# A helical minibinder on the sheet of a MoaF-like protein

A tryptophan marks one side of the site, next to a run of phenylalanines on a β-sheet bordered by acidic loops. The target is a MoaF-like domain-containing protein from Bacteroidota, possibly one domain of it, and the binder is a helical protein of 94 residues. None of these binders has been made or assayed, so the structures and outcomes are all predictions.

Target sequence: MMKIGVLCAMLPMAMFSCSQKQDSTTGAVSKEVKAPTDSVSEIIGKKGILTYPDFTAYMTYESENRLHWKTVTKEGKVAEGEETVSYKRINDHIFFLSWIESDGFTVSQVIDVLNGKVEAFLSFEDPQQANGKRNFVATAATFKFEE

Starting binder: EKSLAERMILELYKEAFKIFDRFGSSALRLIYRFLKRVKRIIESKAAASSDEDGSPSLLAAYELAKKGLKAMVGSDELPDEDELEELLEAVAAQ

Predicted structure:
């Protein structure tokens, strides 16, 4: 049986962006008066709060290879762990993180820090699945830096 | 065509997924960790016996795990790690 996702609310492309042209600067040496930061985002060394529908995850991105996670349910139940992570920067504001927990539970996340969004894919062994396939849960969260 | 242990494990997964249906993804990691450990206990007890109909130890471990999961499905609260650890120890001791 297939679960059919809900149509996204594609309100018409009212957001057609007209290309916006910027005047080029002339001048031998320009002082750095660039627009306020579209600076490159960084998550390493920082903490994030990921708000899922039924729990909150507090992430510490310790290095490109390590993270700590702590989840708190609405009932106040706490779980936590420390993981070796596969970290990849996709662009200035989007990151792809993946890790495998000691029991084989597997997480992949795409984190968009500019828009405050996370897409997560959780994979696990499930004997109910035919032919030895794993099962999964796909879910989304909001993201913001802690502090 | 599934072995007895495989059928037992399948039934435990079916029961545990009722917890997930009830509490959502917040339960997933906790229950998955429990299931993996119970699966290893069931497999170990099945491998230690030559009785294809199931040893008393295997049958008792399975029934205790199933009873514990059913109680969790009926509970108003998600169990904590200490409660799951106590159940796991009791299952292993069968």
């Amino acid at each position: 049986m297939m679960k059919i996702g809900v149509l996204c609310a594609m309100l018409p492309m009212a957001m057609f962006s007209c290309s916006q042209k910027q005047d080029s600067t002339t001048g031998a040496v320009s002082k750095e008066v660039k627009a306020p930061t579209d600076s490159v985002s960084e998550i390493i060394g920082k903490k994030g709060i990921l708000t899922y529908p039924d729990f909150t995850a507090y992430m510490t991105y310790e290095s490109e290879n390590r993270l700590h996670w702590k989840t708190v349910t609405k009932e106040g139940k706490v779980a936590e762990g420390e993981e070796t992570v596969s970290y990849k920067r996709i662009n200035d504001h989007i990151f792809f993180l993946s890790w495998i927990e000691s029991d084989g539970f597997t997480v992949s996340q795409v984190i968009d820090v500019l828009n405050g969004k996370v897409e997560a894919f959780l994979s696990f062994e499930d004997p109910q699945q035919a032919n030895g396939k794993r099962n999964f849960v796909a879910t989304a969260a909001t993201f913001k830096f802690e502090e | 065509e599934k072995s007895l242990a495989e059928r037992m494990i399948l039934e435990l997964y079916k029961e545990a997924f009722k917890i997930f249906d009830r509490f959502g993804s917040s339960a997933l990691r906790l229950i998955y960790r429990f299931l993996k450990r119970v699966k290893r206990i069931i497999e170990s007890k099945a491998a230690a016996s030559s009785d294809e109909d199931g040893s008393p130890s295997l049958l008792a471990a399975y029934e205790l795990a199933k009873k514990g999961l059913k109680a969790m499905v009926g509970s108003d609260e998600l169990p904590d790690e200490d409660e799951l650890e106590e159940l796991l120890e009791a299952v292993a001791a069968q």

Each mutant is built from and compared with the template, meaning the best design so far. Swaps always refer to the binder.

## Helix 2 and its neighbours

Ser25Leu + Ser26Ala improves predicted affinity over the starting template. Both serines, early in helix 2, hydrogen-bond to the target's Asp54. Leu25 gives up the side-chain bond, keeps the backbone one, and reaches the target's Phe55, Leu122, Val137 and Thr139, while Ala26 retains only its contact with Phe55. Covering that largely nonpolar patch is probably worth more than the lost polar bonds. Both swaps stay.

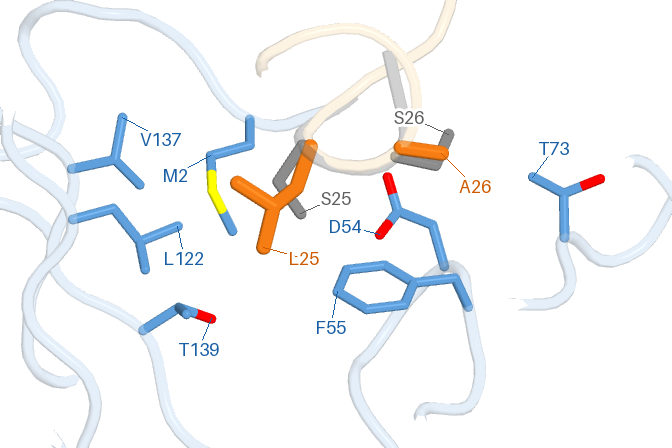
Ser25Leu + Ser26Ala near the target's Asp54, Phe55 and Leu122, with old side chains gray, new ones orange and target residues blue. These views use one predicted model apiece and draw its polar contacts as dashes; the text follows the consensus of the predictions, so the two can differ.

My read on Tyr13Phe + Ala48Glu + Gly74Ala + Asp82Glu is a probable gain in affinity. Phe13, in helix 1, meets the target's Asp126 and Pro127 just as the tyrosine does, and the other positions make no lasting contact. The binder's Tyr32 gains a hydrogen bond to the backbone of the target's Glu125. Alanine and glutamate favor helices more than glycine and aspartate, which may help, but I can't separate the contributions. This becomes the template.

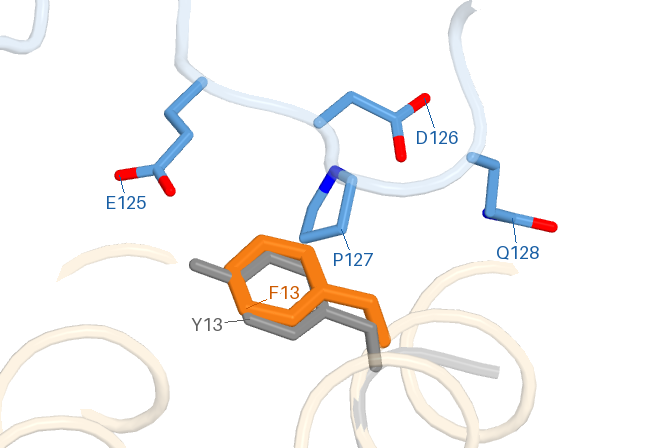
Tyr13Phe beside the target's Asp126 and Pro127.

With Phe17Leu + Leu25Tyr + Arg29Ile + Leu78Glu, predicted affinity falls sharply. No reliable pose emerges, so we can only consider what is removed. The binder's Phe17 lies against the target's Phe124 and Asp126. Its Arg29 runs along the target's Trp69 and Phe105 and pairs with Glu101, a salt bridge isoleucine cannot make. Those losses are plausible causes, as is the extra bulk at position 25.

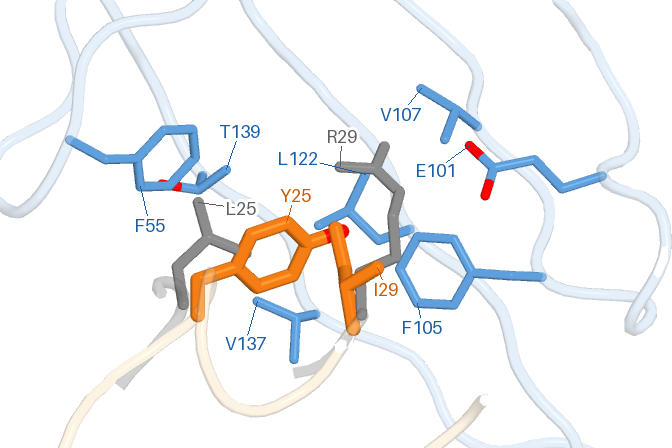
Leu25Tyr + Arg29Ile laid onto the earlier design's pose, near the target's Phe55, Glu101 and Phe105.

Versus the template, Ile9Lys + Leu28Glu is expected to bind far worse. The complex cannot be placed with confidence. The binder's Ile9 only grazes the target's Pro127, but Leu28 sits among the target's Phe105, Leu122, Phe124 and Val137. Burying a carboxylate there should be expensive, so I suspect Leu28Glu more.

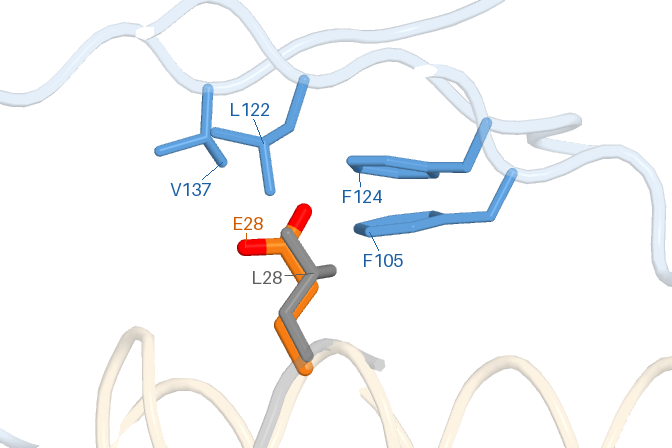
Leu28Glu with the target's Phe105, Leu122, Phe124 and Val137.

Leu10Asn + Lys14Ile + Leu25Tyr + Tyr32Leu leaves predicted affinity greatly diminished, again without a trustworthy pose. In the template, Leu10 and Lys14 rest against the target's Pro127–Gln128 loop, while Tyr32 spans the target's Asp103, Phe105, Phe124 and Glu125. Leucine offers neither that broad ring nor its hydroxyl, though too much changes here to blame one swap.

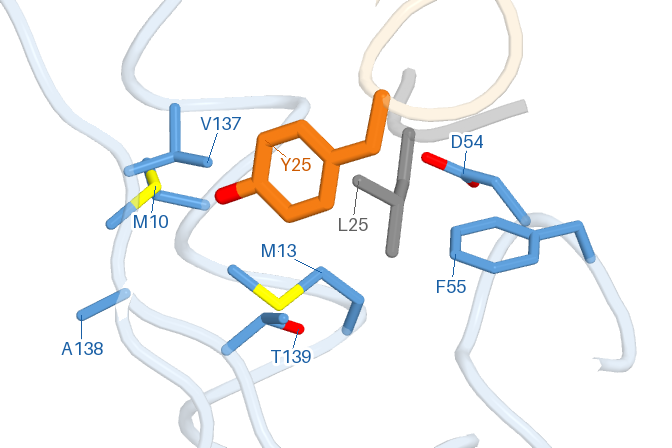
Leu25Tyr near the target's Asp54, Phe55 and Thr139.

## Around the target's Phe124

I read Phe17Ala + Lys39Met as a probable loss in affinity. Alanine cannot reach the target's Phe124 and Asp126 and merely brushes Gln128. Met39, in helix 2, loses the lysine's faint contact with the target's Glu125. The binder's Phe13 picks up contacts with Gln128 as Lys14 lets go, apparently too little to make up for the missing ring.

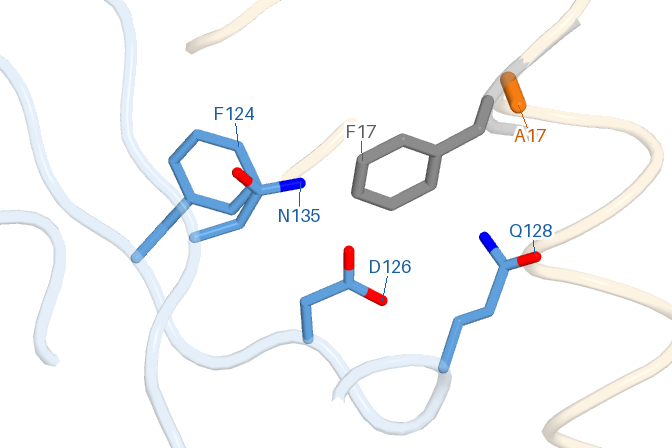
Phe17Ala near the target's Phe124, Asp126 and Gln128.

Phe17Ala + Tyr32Trp brings a large drop in modelled affinity. Ala17 now makes no steady contact. Trp32 keeps the target's Phe124 and the backbone bond to Glu125, but trades Asp103 and Phe105 for Asp126. The larger ring seems a poor substitute for tyrosine, at least with Phe17 gone.

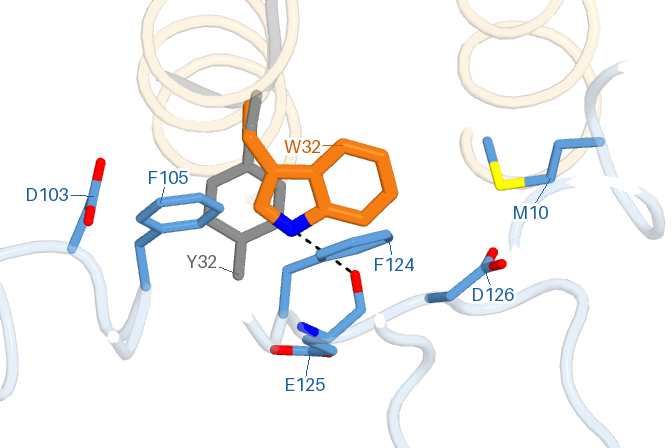
Tyr32Trp among the target's Asp103, Phe105, Phe124 and Glu125.

## The binder's loop and the central sheet

Asp76Pro + Ala90Glu is predicted to bind about as well as the template, which stays as it is. Neither position, one in a loop and one in helix 4, has a steady target contact before or after. The salt bridge from the binder's Glu77 to the target's Lys77 disappears, suggesting that this peripheral pair is dispensable.

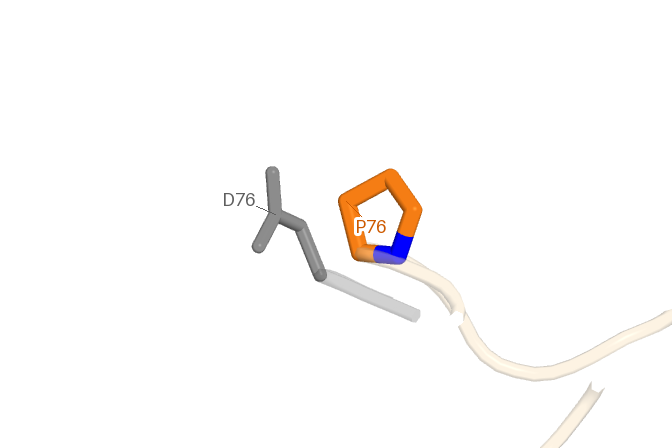
Asp76Pro, with no target residue close enough to draw.

For Ile9Met + Ala26Arg + Tyr32His + Pro79Lys, computed affinity is far below the template's. Arg26 forms salt bridges with the target's Asp54 and Glu75 but also approaches its Lys74. His32 keeps Phe124 and the Glu125 backbone bond while losing Asp103 and Phe105. Met9 still only skims the target's Pro127, and Lys79 loses a slight contact with its Lys77. Charge repulsion and thinner coverage of the sheet could both outweigh the new bridges.

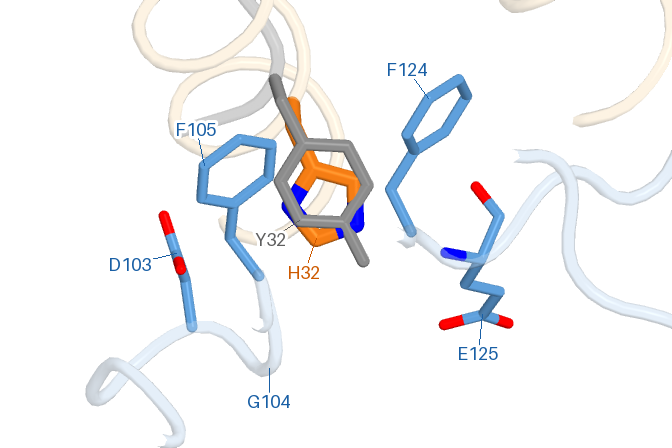
Tyr32His near the target's Asp103, Phe105 and Phe124.

Leu28Asn + Arg29Lys + Arg33Tyr + Lys39Arg probably means a heavy loss in affinity. The model finds no convincing pose. Asparagine puts a polar amide where leucine meets the target's hydrophobic cluster, and Tyr33 cannot replace the arginine's salt bridges to the target's Glu101 and Asp103. Lys29 keeps the charge but lacks the flat guanidinium that suits aromatic neighbours.

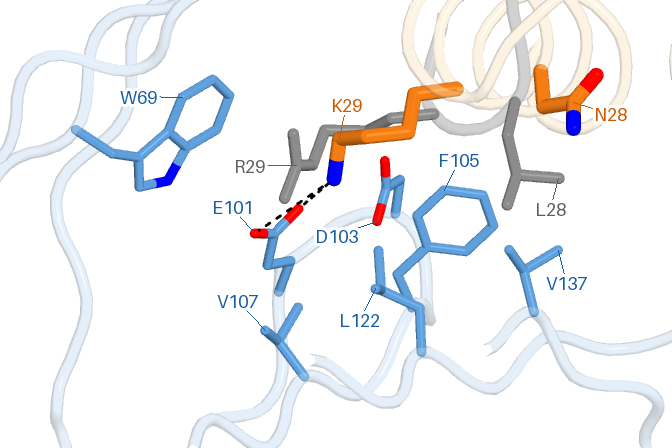
Arg29Lys + Leu28Asn near the target's Trp69, Glu101, Phe105 and Leu122.

As a result of Leu10Ala + Phe13Trp + Arg29Trp + Lys39Arg, predicted affinity decreases steeply, and the pose is unresolved. Trp29 might look at home beside the target's Trp69, but it forfeits the charge pairing with Glu101. Helix 1 also shrinks at position 10 and grows at 13, both facing the target's Pro127, so the cause is uncertain.

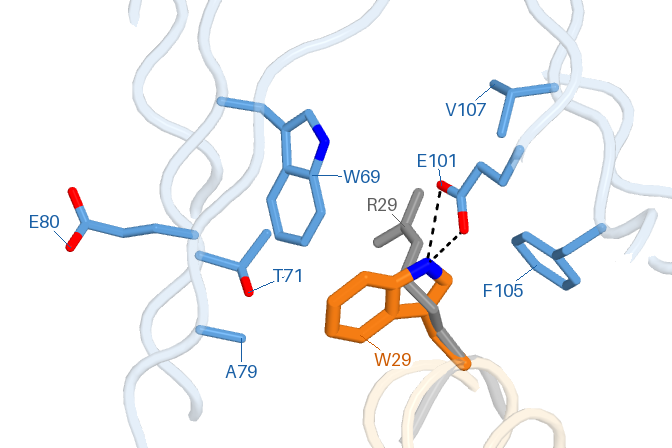
Arg29Trp near the target's Trp69, Glu101 and Phe105.

## The rim of the interface

Leu25Tyr + Lys39His should bind much worse than the template, going by the model. Tyr25 contacts the target's Phe55 and Thr139 and makes a backbone bond to Asp54, but loses Leu122. His39 no longer touches the target's Glu125. Every mutant carrying Tyr25 so far fares badly, which suggests that leucine fits better, although tyrosine never appears alone.

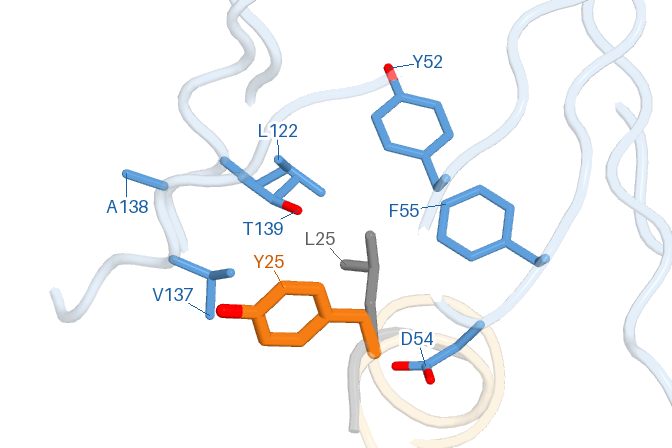
Leu25Tyr among the target's Asp54, Phe55, Leu122 and Thr139.

Predicted affinity is much reduced in Lys39Leu + Glu77Arg. The binder's Arg77 puts a positive charge next to the target's Lys77, replacing a salt bridge, and Leu39 loses touch with the target's Glu125. Helix 1's contacts with the target's Pro127 and Gln128 also shuffle. Since losing that bridge is tolerated in the Asp76Pro mutant, I suspect the repulsion, the loss of Lys39, or both.

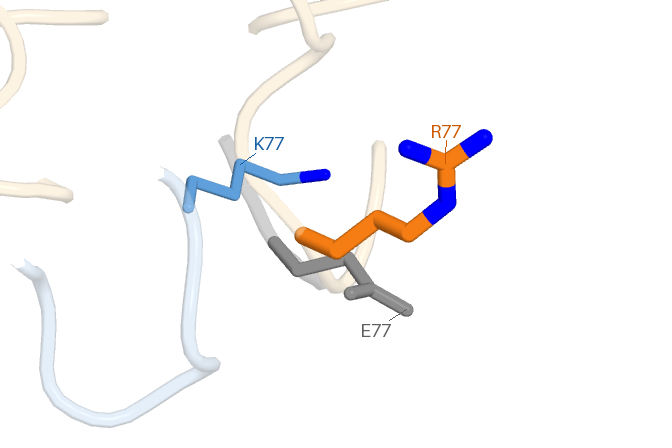
Glu77Arg beside the target's Lys77.

## Helix 1 and the target's Asp126–Gln128 loop

My read on Leu10Glu + Ala16Gly is that affinity probably rises. Glu10 meets the target's Pro127 and Gln128 as leucine does, and position 16 stays out of contact. The binder's Phe20 now reaches the target's Val137 and Leu78 settles against its Lys77, while Phe13 leaves Asp126 and the Glu77 bridge goes. Helix 1 may be reseating slightly, but the contacts don't clearly explain the gain. Both swaps carry forward.

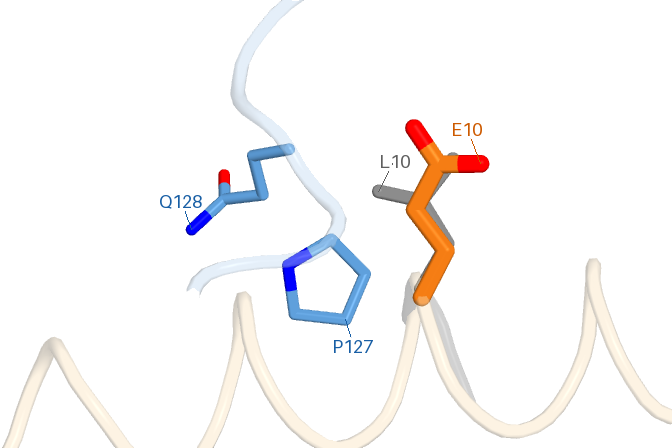
Leu10Glu beside the target's Pro127 and Gln128.

Phe17Tyr + Ser50Gly + Leu78Lys + Glu83Ala increases predicted affinity. Tyr17 keeps the ring against the target's Phe124 and Asp126 and hydrogen-bonds to the Glu125 backbone, a bond the binder's Tyr32 gives up. In the binder's loop, Lys78 trades contact with the target's Lys77 for a salt bridge to Glu75, and Asp80 pairs with Lys77 instead. Positions 50 and 83 make no steady contact. The new polar pairings plausibly help, though none is isolated. This is the new template.

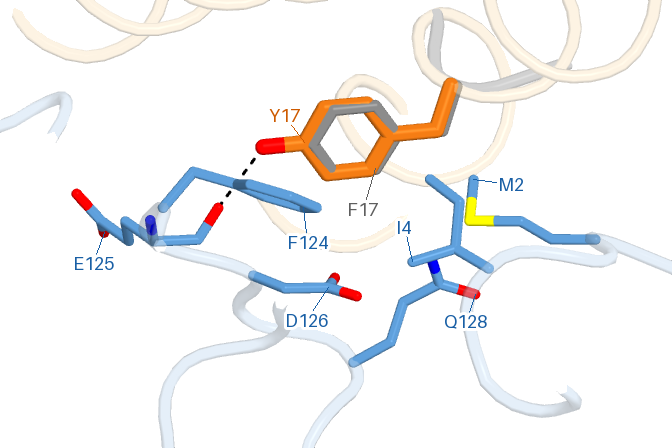
Phe17Tyr near the target's Phe124, Glu125 and Asp126.

Versus that template, Glu10Lys + Phe13Leu + Tyr17Asn + Lys78Leu is predicted to bind far worse. No dependable pose is found. The swaps remove helix 1's rings from the target's Pro127 and Phe124, reverse the charge at position 10 and undo the bridge to the target's Glu75. Leu78 is tolerated in earlier templates, so I lean toward helix 1 as the cause.

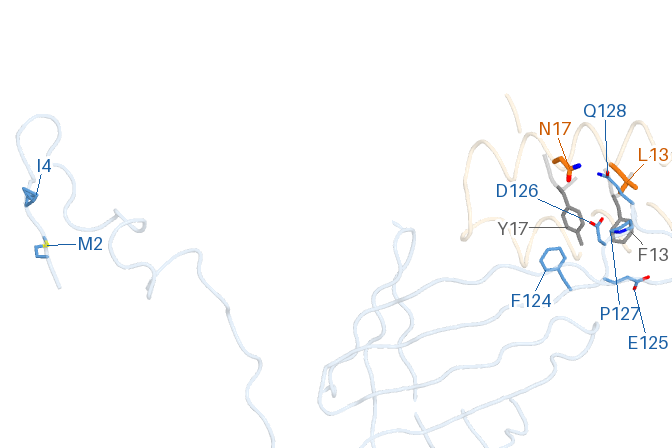
Tyr17Asn + Phe13Leu near the target's Phe124, Asp126 and Pro127.

## The whole interface

The best design is the template that gained Phe17Tyr + Ser50Gly + Leu78Lys + Glu83Ala. It is predicted to bind far better than the start, with a confidently modelled interface.

Final binder: EKSLAERMIEELFKEGYKIFDRFGLAALRLIYRFLKRVKRIIESKAAESGDEDGSPSLLAAYELAKKGLKAMVASDEKPDEEALEELLEAVAAQ

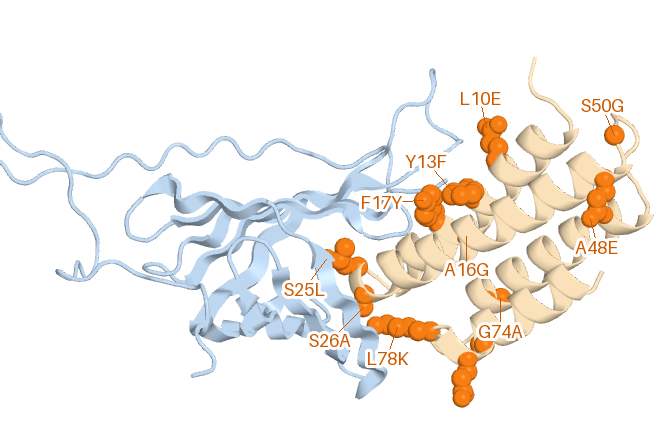
The final complex, target pale blue and binder pale orange, with side chains that differ from the start as orange spheres.

Because the swaps come in groups, preferences at single positions are inferences. The predictions favor a hydrophobic centre, with the binder's Leu25 and a small Ala26 at the target's Phe55, Leu28 against Phe105, Phe124 and Val137, and Phe20 also on Val137. They favor binder aromatics beside it: Tyr32 across the target's Phe105 and Phe124, Tyr17 on Phe124 with a bond to the Glu125 backbone, and Phe13 on Pro127.

Around the edge they favor complementary charges. The binder's Arg29 and Arg33 serve the target's Glu101 and Asp103, Lys36 and Lys39 serve Glu125, and Lys78 and Asp80 meet Glu75 and Lys77. They argue against polar residues at binder position 28, bulky ones at 25 or 26, losing the ring at 17, replacing Tyr32 or Arg29, and placing positive charge against the target's lysines.